Designing a minibinder against a TIGR04076 family protein

The target is a TIGR04076 family protein with this sequence: MRGLSIAMTSKNDCVGQAPRKVVARVINQKGYCAIGHKVGDVIEFDHFGVKGDICINALFTMLPVVYAMMHNSYFPWAEDQCKELHACPDPNNPVVFELDRSELMELKASG

The starting binder has this sequence: GLSDAEEEAPVKPPVKLMVKATKLFAKYVKSMPNDGDKSKVLFLKNVAARTKKQIMALKAAIKANPNLAKYFKKLLKAQKKLYKVLKKKIAAQ

The predicted pose of the binder on its target:
């Protein structure tokens, strides 16, 4: 029957190869954010740096998951291994990020 | 050339600064006043919840990466210490 090909390449392709780029995208923000985050803001993480502006408290509370996502970690609580949600710890106006590890990290050429 | 392929390998997680930041944040939490401010308490509870998830993610990373386990274990140890500090500070409010 046809179940074979579907099972081979499903939503878990993000585990098995490392290192992975992690892209954080703001998907929800209500009220006032002191750093001015807006829905659609993008922050990119790799071994070489962070690109984009991000609230320090969001960054601090996000980085250990980002590191785990970069490195072939299977999260048993997640149906889609490519994505994790992270909320800034702000008690009044939390910013919610979607972390996505769908891309492999591009290594720079030497030289 | 073939020598170019030999530069692909440093897959070490860049945890050293995060370990230092985690320890400094724990000291910051210890220094906060115990005045019961509602926004502070909710912030600490939110950080504790995030830290618990980070601990789970680091355990998963250690399982998946035995060759990198020593790096993830250093961060895990620091995160577990932070979690204890957060719980104590929250209880003191």
């Amino acid at each position: 029957m046809r179940g074979l090909s579907i099972a081979m390449t499903s939503k878990n392709d993000c585990v098995g190869q490392a290192p992975r780029k992690v892209v954080a995208r703001v998907i929800n923000q209500k009220g006032y954010c002191a750093i001015g985050h807006k829905v659609g803001d993008v922050i990119e993480f790799d071994h070489f740096g962070v690109k984009g502006d991000i609230c320090i408290n969001a960054l601090f509370t996000m980085l250990p998951v980002v590191y785990a996502m970069m490195h072939n970690s299977y999260f048993p609580w997640a149906e889609d291994q490519c994505k994790e949600l992270h909320a800034c710890p702000d008690p009044n106006n939390p910013v919610v990020f979607e972390l996505d590890r769908s891309e492999l990290m591009e290594l720079k050429a030497s030289g | 050339g073939l020598s170019d392929a030999e530069e692909e390998a440093p897959v070490k997680p860049p945890v050293k600064l995060m370990v230092k930041a985690t320890k400094l944040f724990a000291k910051y939490v210890k220094s906060m006043p115990n005045d019961g401010d509602k926004s502070k308490v909710l912030f600490l509870k939110n950080v504790a919840a995030r830290t618990k998830k980070q601990i789970m993610a680091l355990k998963a990373a250690i399982k998946a990466n035995p060759n990198l386990a020593k790096y993830f274990k250093k961060l895990l140890k620091a995160q577990k210490k932070l979690y204890k500090v957060l719980k104590k500070k929250i209880a003191a409010q």

All structures and outcomes here are computed predictions, and none has been tested by experiment.

Trial 1. What does the mutation Ala60Leu, in the second helix, do to the starting binder?

Prediction: It is computed to be neutral. The binder's Ala60 rests against target Phe75, and the longer leucine also reaches target Pro76 and Trp77. Elsewhere, binder Pro13 loses contact with target His71. The extra nonpolar contact brings no net gain, so the starting binder remains the parent sequence, the best design so far and the basis of the next trial.

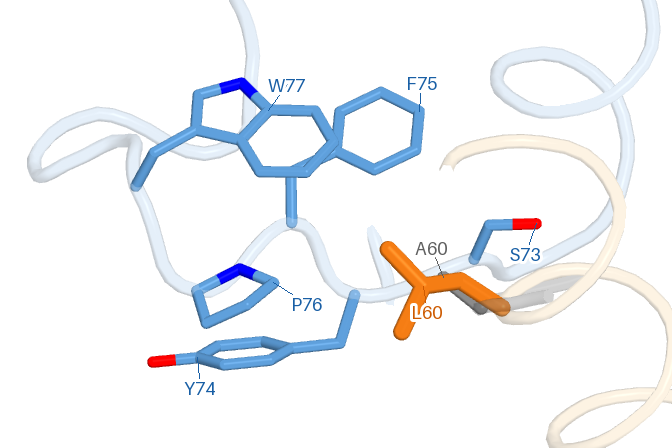
Ala60Leu is shown near target Phe75, Pro76 and Trp77, with the old side chain gray, the new one orange and target residues blue. In every panel, a dashed line is a polar contact in that particular model; a bond that most other predictions lack is treated as absent in the text.

Trial 2. How does the binder fare with Leu58Tyr in helix 2 and Asn65Gln in the following loop?

Prediction: The pair is predicted to diminish binding greatly. In the parent sequence, Leu58 lies against target Pro64, and Asn65 hydrogen bonds to the backbone of target His71. Both replacements are larger and may not fit, but the variant cannot be placed reliably on the target, so neither can be singled out. Both are dropped.

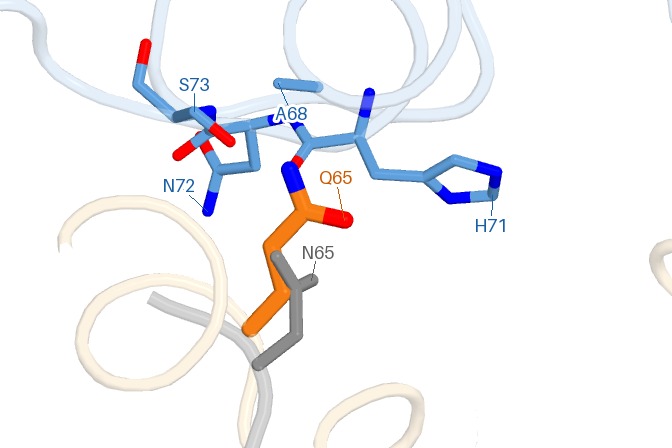
Asn65Gln is shown near target His71, Asn72 and Ser73, with the variant laid onto the parent sequence's pose.

Trial 3. What follows from Lys53Glu in helix 2 together with Phe72Tyr in helix 3?

Prediction: The variant is far inferior by the score and is discarded. Binder Lys53 forms a salt bridge with target Glu84 and hydrogen bonds to the backbone of target Leu85, while binder Phe72 meets target Tyr67 and His71. Glutamate could repel target Glu84, though this is only an inference, since the variant has no dependable pose and carries a second mutation.

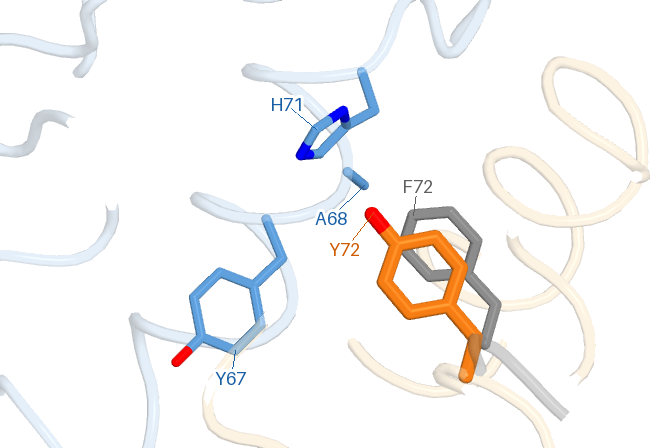
Phe72Tyr is shown with target Tyr67, Ala68 and His71.

Trial 4. What is the effect of Phe25Asp in helix 1 with Ala64Gly at the end of helix 2?

Prediction: The combination is computed to be unfavorable. Binder position 25 still touches target Phe60, but a carboxylate is probably a poorer partner for that ring than phenylalanine. Binder position 64 only grazes the target in either form, while its neighbor Asn65 shifts its hydrogen bond from the backbone of target His71 to that of Asn72. The parent sequence stands.

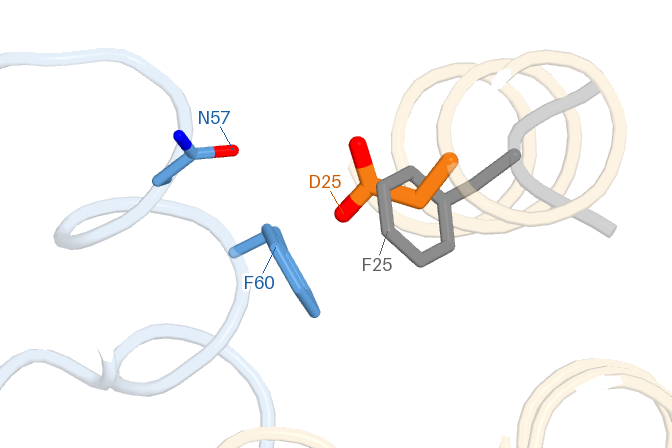
Phe25Asp is shown with target Asn57 and Phe60.

Trial 5. What does Ser39Tyr, in helix 2, do on its own?

Prediction: This mutation is predicted to boost binding. Serine hardly reaches target Pro91 and Asn92, whereas tyrosine lies against both and hydrogen bonds to target Asp90. A long aromatic side chain with a polar tip appears to suit this loop. The gain comes even though binder Val47 lets go of target Thr61 and binder Gln54 shifts its contacts from target Val65 toward Thr61. Tyr39 joins the parent sequence.

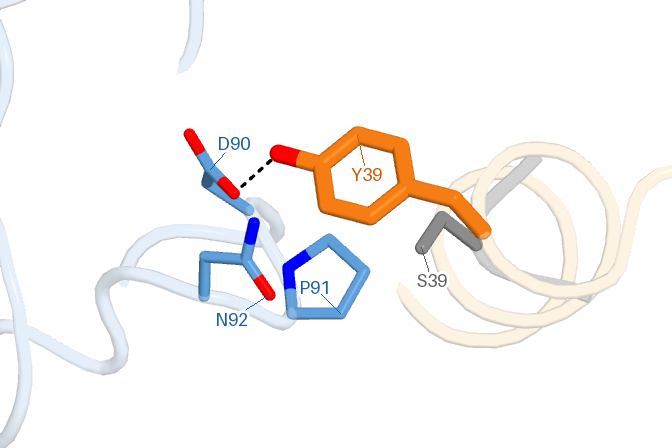
Ser39Tyr is shown with target Asp90, Pro91 and Asn92.

Trial 6. What happens when helix 2 takes both Arg50Asp and Gln54Asp?

Prediction: The result is superior by the score. Binder Asp50 keeps arginine's contacts with target Thr61 and His86 but loses the bond to the backbone of target Ala87. Binder Asp54 stays against target Pro64 and gives up target Thr61, which binder Val47 regains. Binder Lys53 also loses its bond to target Leu85. These contacts, mostly losses, do not explain the gain, and neither mutation can take sole credit. Both are carried forward.

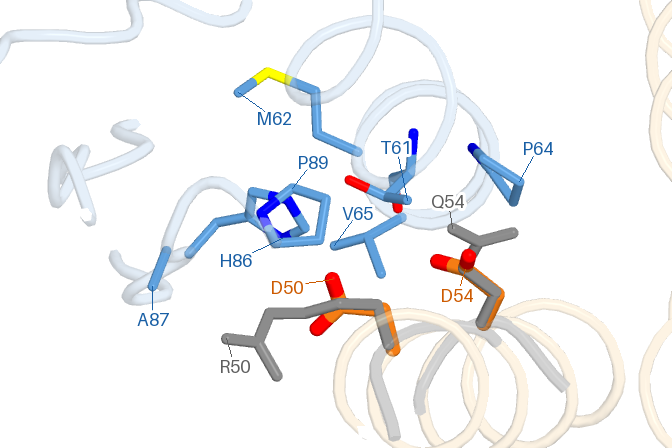
Arg50Asp and Gln54Asp are shown near target Thr61, Pro64, His86 and Ala87.

Trial 7. How do Asp54Met in helix 2 and Leu68Val in helix 3 affect the design?

Prediction: Together they are computed to be highly unfavorable. In the parent sequence, Asp54 contacts target Pro64 and Leu68 contacts target His71. Methionine replaces a charge with nonpolar bulk, and valine has less reach than leucine. The variant's position on the target is too uncertain to show which matters, and neither is kept.

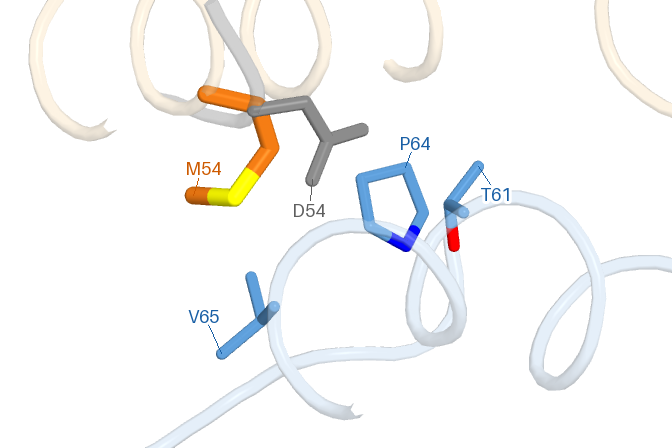
Asp54Met is shown with target Thr61, Pro64 and Val65.

Trial 8. What comes of pairing Val47Leu with Ala57Gly, both in helix 2?

Prediction: They are predicted to diminish binding sharply. Leucine keeps valine's contact with target Pro89 but loses target Thr61. Binder Ala57 tucks its methyl group against target Val65 and Phe75, whereas glycine only skims the area and may also loosen the helix. Binder Lys53 recovers its bond to target Leu85, but this does not compensate. The parent sequence is unchanged.

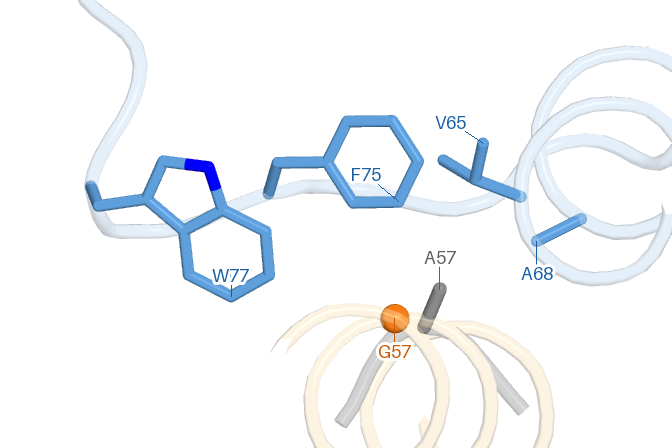
Ala57Gly is shown with target Val65, Ala68, Phe75 and Trp77.

Trial 9. Where do Phe25Met in helix 1 and Asp54Leu in helix 2 leave the binder?

Prediction: By the score it is far inferior, and the pair is set aside. Binder Phe25 and Asp54 touch target Phe60 and Pro64 respectively, but no trustworthy arrangement emerges for their replacements. Along with trial 7, this suggests that position 54 prefers a polar side chain, although each trial includes another mutation.

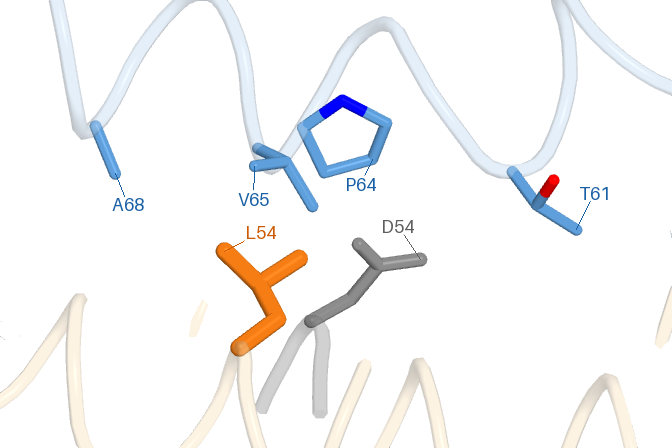
Asp54Leu is shown with target Thr61, Pro64, Val65 and Ala68.

Trial 10. What does the loop mutation Asn65Thr do by itself?

Prediction: It is computed to be unfavorable. Threonine still touches target His71 but lacks asparagine's hydrogen bond to that residue's backbone. Its hydroxyl sits closer to the main chain than asparagine's amide and probably cannot span the gap. A new contact between binder Ala64 and target Asn72 does not make up the difference, so Asn65 stays.

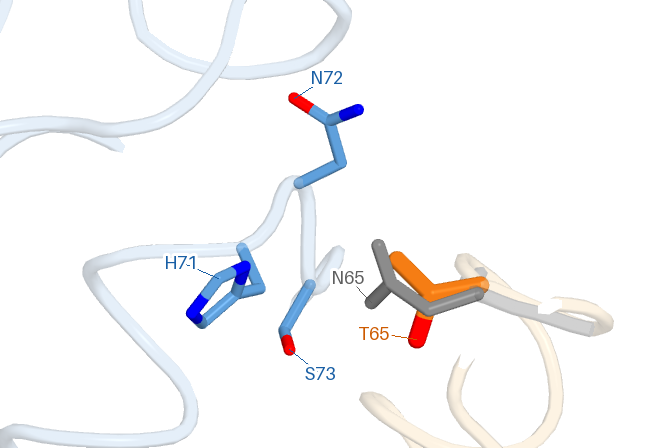
Asn65Thr is shown with target His71, Asn72 and Ser73.

Trial 11. How does the design respond to Phe43Asn and Ala57Tyr in helix 2?

Prediction: The pair is predicted to diminish binding. Binder Phe43 spans target Asn57, Pro89 and Pro91, and asparagine retains only Pro91. Tyrosine keeps alanine's partners, adds target Trp77 and hydrogen bonds to target Glu84. However, binder Val47 loses target Thr61 and binder Asp50 loses target His86. The cost may lie in the missing ring at 43, the added bulk at 57, or both. Neither mutation is retained.

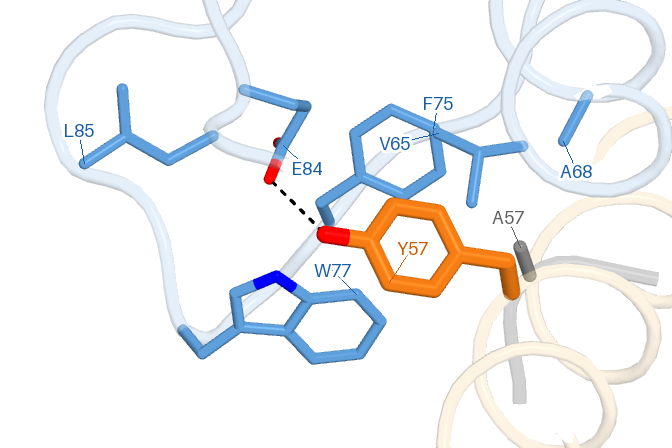
Ala57Tyr is shown near target Val65, Phe75, Trp77 and Glu84.

Trial 12. What results from Pro14Asp in helix 1 and Lys53His in helix 2?

Prediction: The variant is about level by the score. Aspartate largely gives up proline's contact with target Tyr67. Binder Lys53 is only loosely engaged in this parent sequence, whereas histidine meets target Trp77 and hydrogen bonds to target Glu84. The backbone of binder Ala61 loses a bond to target Ser73. Gains and losses may cancel, and the parent sequence is retained.

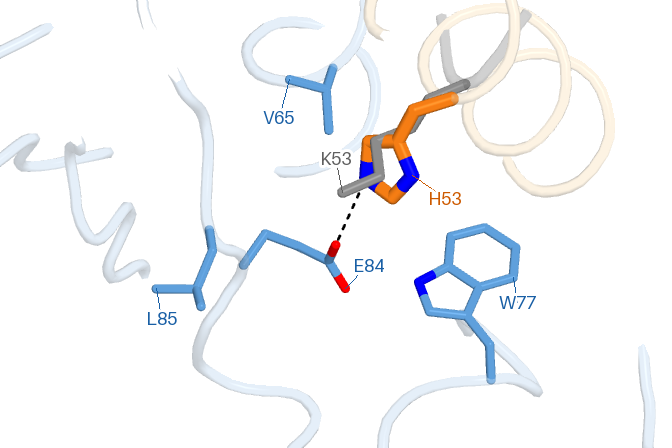
Lys53His is shown with target Val65, Trp77, Glu84 and Leu85.

Trial 13. What do Ala60Glu in helix 2 and Phe72Lys in helix 3 do together?

Prediction: They are computed to be strongly unfavorable and are not kept. Binder Ala60 faces target Phe75, and binder Phe72 faces target Tyr67 and His71. Both mutations put a charge where a nonpolar group meets target rings. That is a plausible cost, but the modelled complex is too uncertain to confirm it.

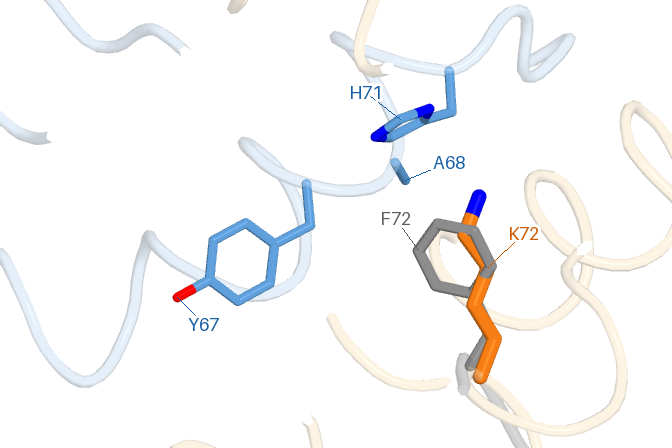
Phe72Lys is shown near target Tyr67, Ala68 and His71, with the variant laid onto the parent sequence's pose.

Trial 14. How does Asn65His, in the loop, compare with the parent sequence?

Prediction: It is far inferior by the score. Histidine touches target His71 and Asn72 but does not reproduce asparagine's bond to the target backbone. Binder Ala61 loses its bond to target Ser73, and binder Val11 parts from target Pro19 and His47, suggesting that the ring disturbs the fit beyond its own site. Asn65 is kept.

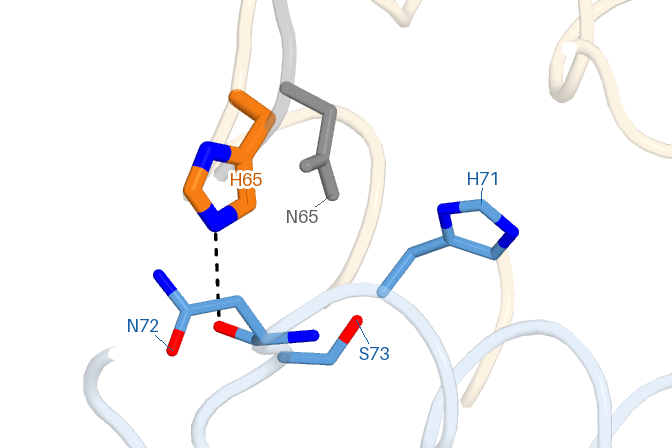
Asn65His is shown with target His71, Asn72 and Ser73.

Trial 15. What is the outcome of Glu7Asp in helix 1 with Asn65Ser in the loop?

Prediction: These mutations are predicted to diminish binding. Binder position 7 has no lasting contact with the target in either form. Serine scarcely reaches target His71 and loses the hydrogen bond, while binder Val11 loses target Pro19. Given the other results at position 65, serine is the likelier cause, though it is not tested alone. Both are left behind.

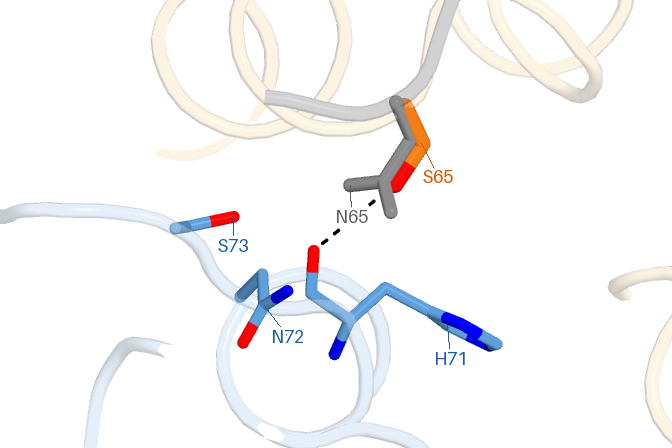
Asn65Ser is shown with target His71, Asn72 and Ser73.

Trial 16. What happens with Pro10Ala in helix 1 and Gln79Arg in helix 3?

Prediction: The pair is computed to be favorable. Binder Pro10 has no steady partner, but alanine meets target His47. Binder Gln79 only brushes target Pro64, whereas arginine lies along target Phe60 and Pro64 and hydrogen bonds to the Phe60 backbone, a role that suits its long chain and hydrogen-donating tip.

Elsewhere, binder Leu2 gains target Pro19 and Leu107, and binder Lys53 bonds to target Leu85 again. Binder Val11 loses target Pro19 and His47, and binder Met18 loses target Phe60. The credit cannot be divided, and both mutations enter the parent sequence.

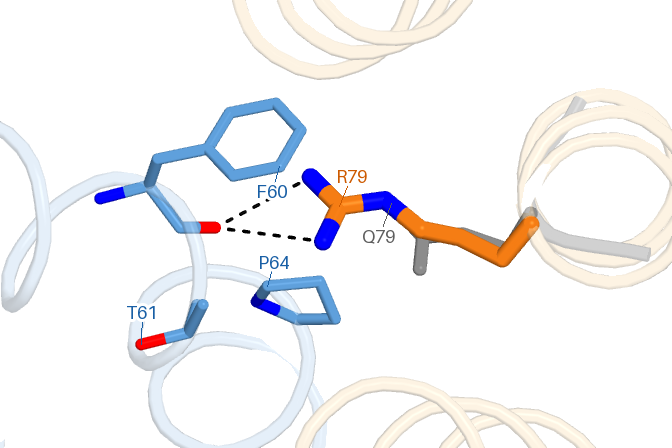
Gln79Arg is shown with target Phe60, Thr61 and Pro64.

Trial 17. What is the effect of Met18Val in helix 1 combined with Asn65Thr in the loop?

Prediction: The variant is predicted to diminish binding greatly and is dropped. Binder Met18 reaches target Leu63 and Tyr67, but the shorter valine keeps only Tyr67, which binder Val15 and Leu75 now also touch. Threonine again lacks the bond to target His71. The loss is larger than for Asn65Thr alone, hinting at a cost from valine, although the parent sequence differs between those trials.

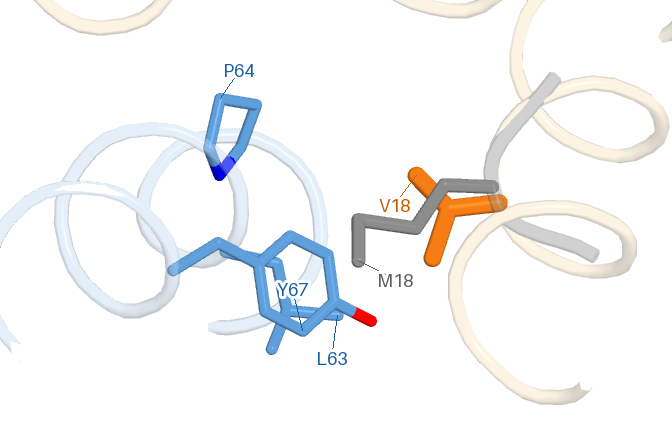
Met18Val is shown with target Leu63, Pro64 and Tyr67.

Trial 18. How does the binder fare with Asn46Tyr in helix 2 and Arg79Lys in helix 3?

Prediction: By the score, this variant is far inferior. Tyrosine touches target Pro89 and Pro91 but forfeits asparagine's hydrogen bond to the Pro89 backbone. Lysine keeps arginine's charge, yet loses target Phe60 and only grazes Pro64. Binder Tyr39 and Asp50 also lose hydrogen bonds to target Asp90 and Thr61 respectively, and binder Phe43 leaves target Asn57. Either mutation could be responsible, and neither is adopted.

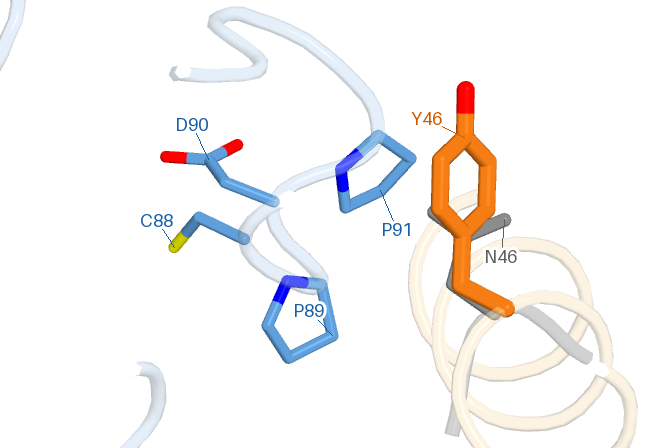
Asn46Tyr is shown with target Cys88, Pro89, Asp90 and Pro91.

The best design overall comes from trial 16 and carries Pro10Ala, Ser39Tyr, Arg50Asp, Gln54Asp and Gln79Arg. It is far superior to the start by the score, and its interface is predicted with confidence.

Its sequence is: GLSDAEEEAAVKPPVKLMVKATKLFAKYVKSMPNDGDKYKVLFLKNVAADTKKDIMALKAAIKANPNLAKYFKKLLKARKKLYKVLKKKIAAQ

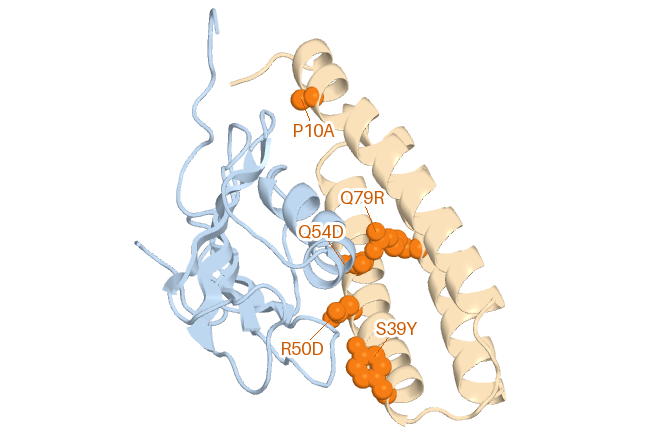
The final complex is shown with the target pale blue, the binder pale orange and the side chains that differ from the start as orange spheres.

Against this target, the predictions favor nonpolar contact supported by well-placed hydrogen bonds. At the target loop from Pro89 to Asn92, they favor tyrosine at binder position 39, the only gain traced to a single mutation, alongside an aromatic Phe43. They also favor side chains that reach the target's backbone: binder Asn46 to target Pro89, binder Asn65 to target His71, and binder Arg79 to target Phe60. The case for Asn65 is firmest, because it is tested alone.

Along the target helix from Phe60 to Ala68, the favored binder offers nonpolar Met18, Phe25 and Leu58, a small Ala57, and aspartates at 50 and 54. Near target Glu84, binder position 53 appears to accept lysine or histidine. These preferences rest on paired mutations and are less certain.

The predictions argue against replacing binder Asn65 and, more tentatively, against large nonpolar residues at 54, glycine or tyrosine at 57, an acid at 53, and charges at 25, 60 or 72, which face target rings. Added contact alone does not ensure a predicted gain, and similar chemistry does not ensure that a hydrogen bond survives.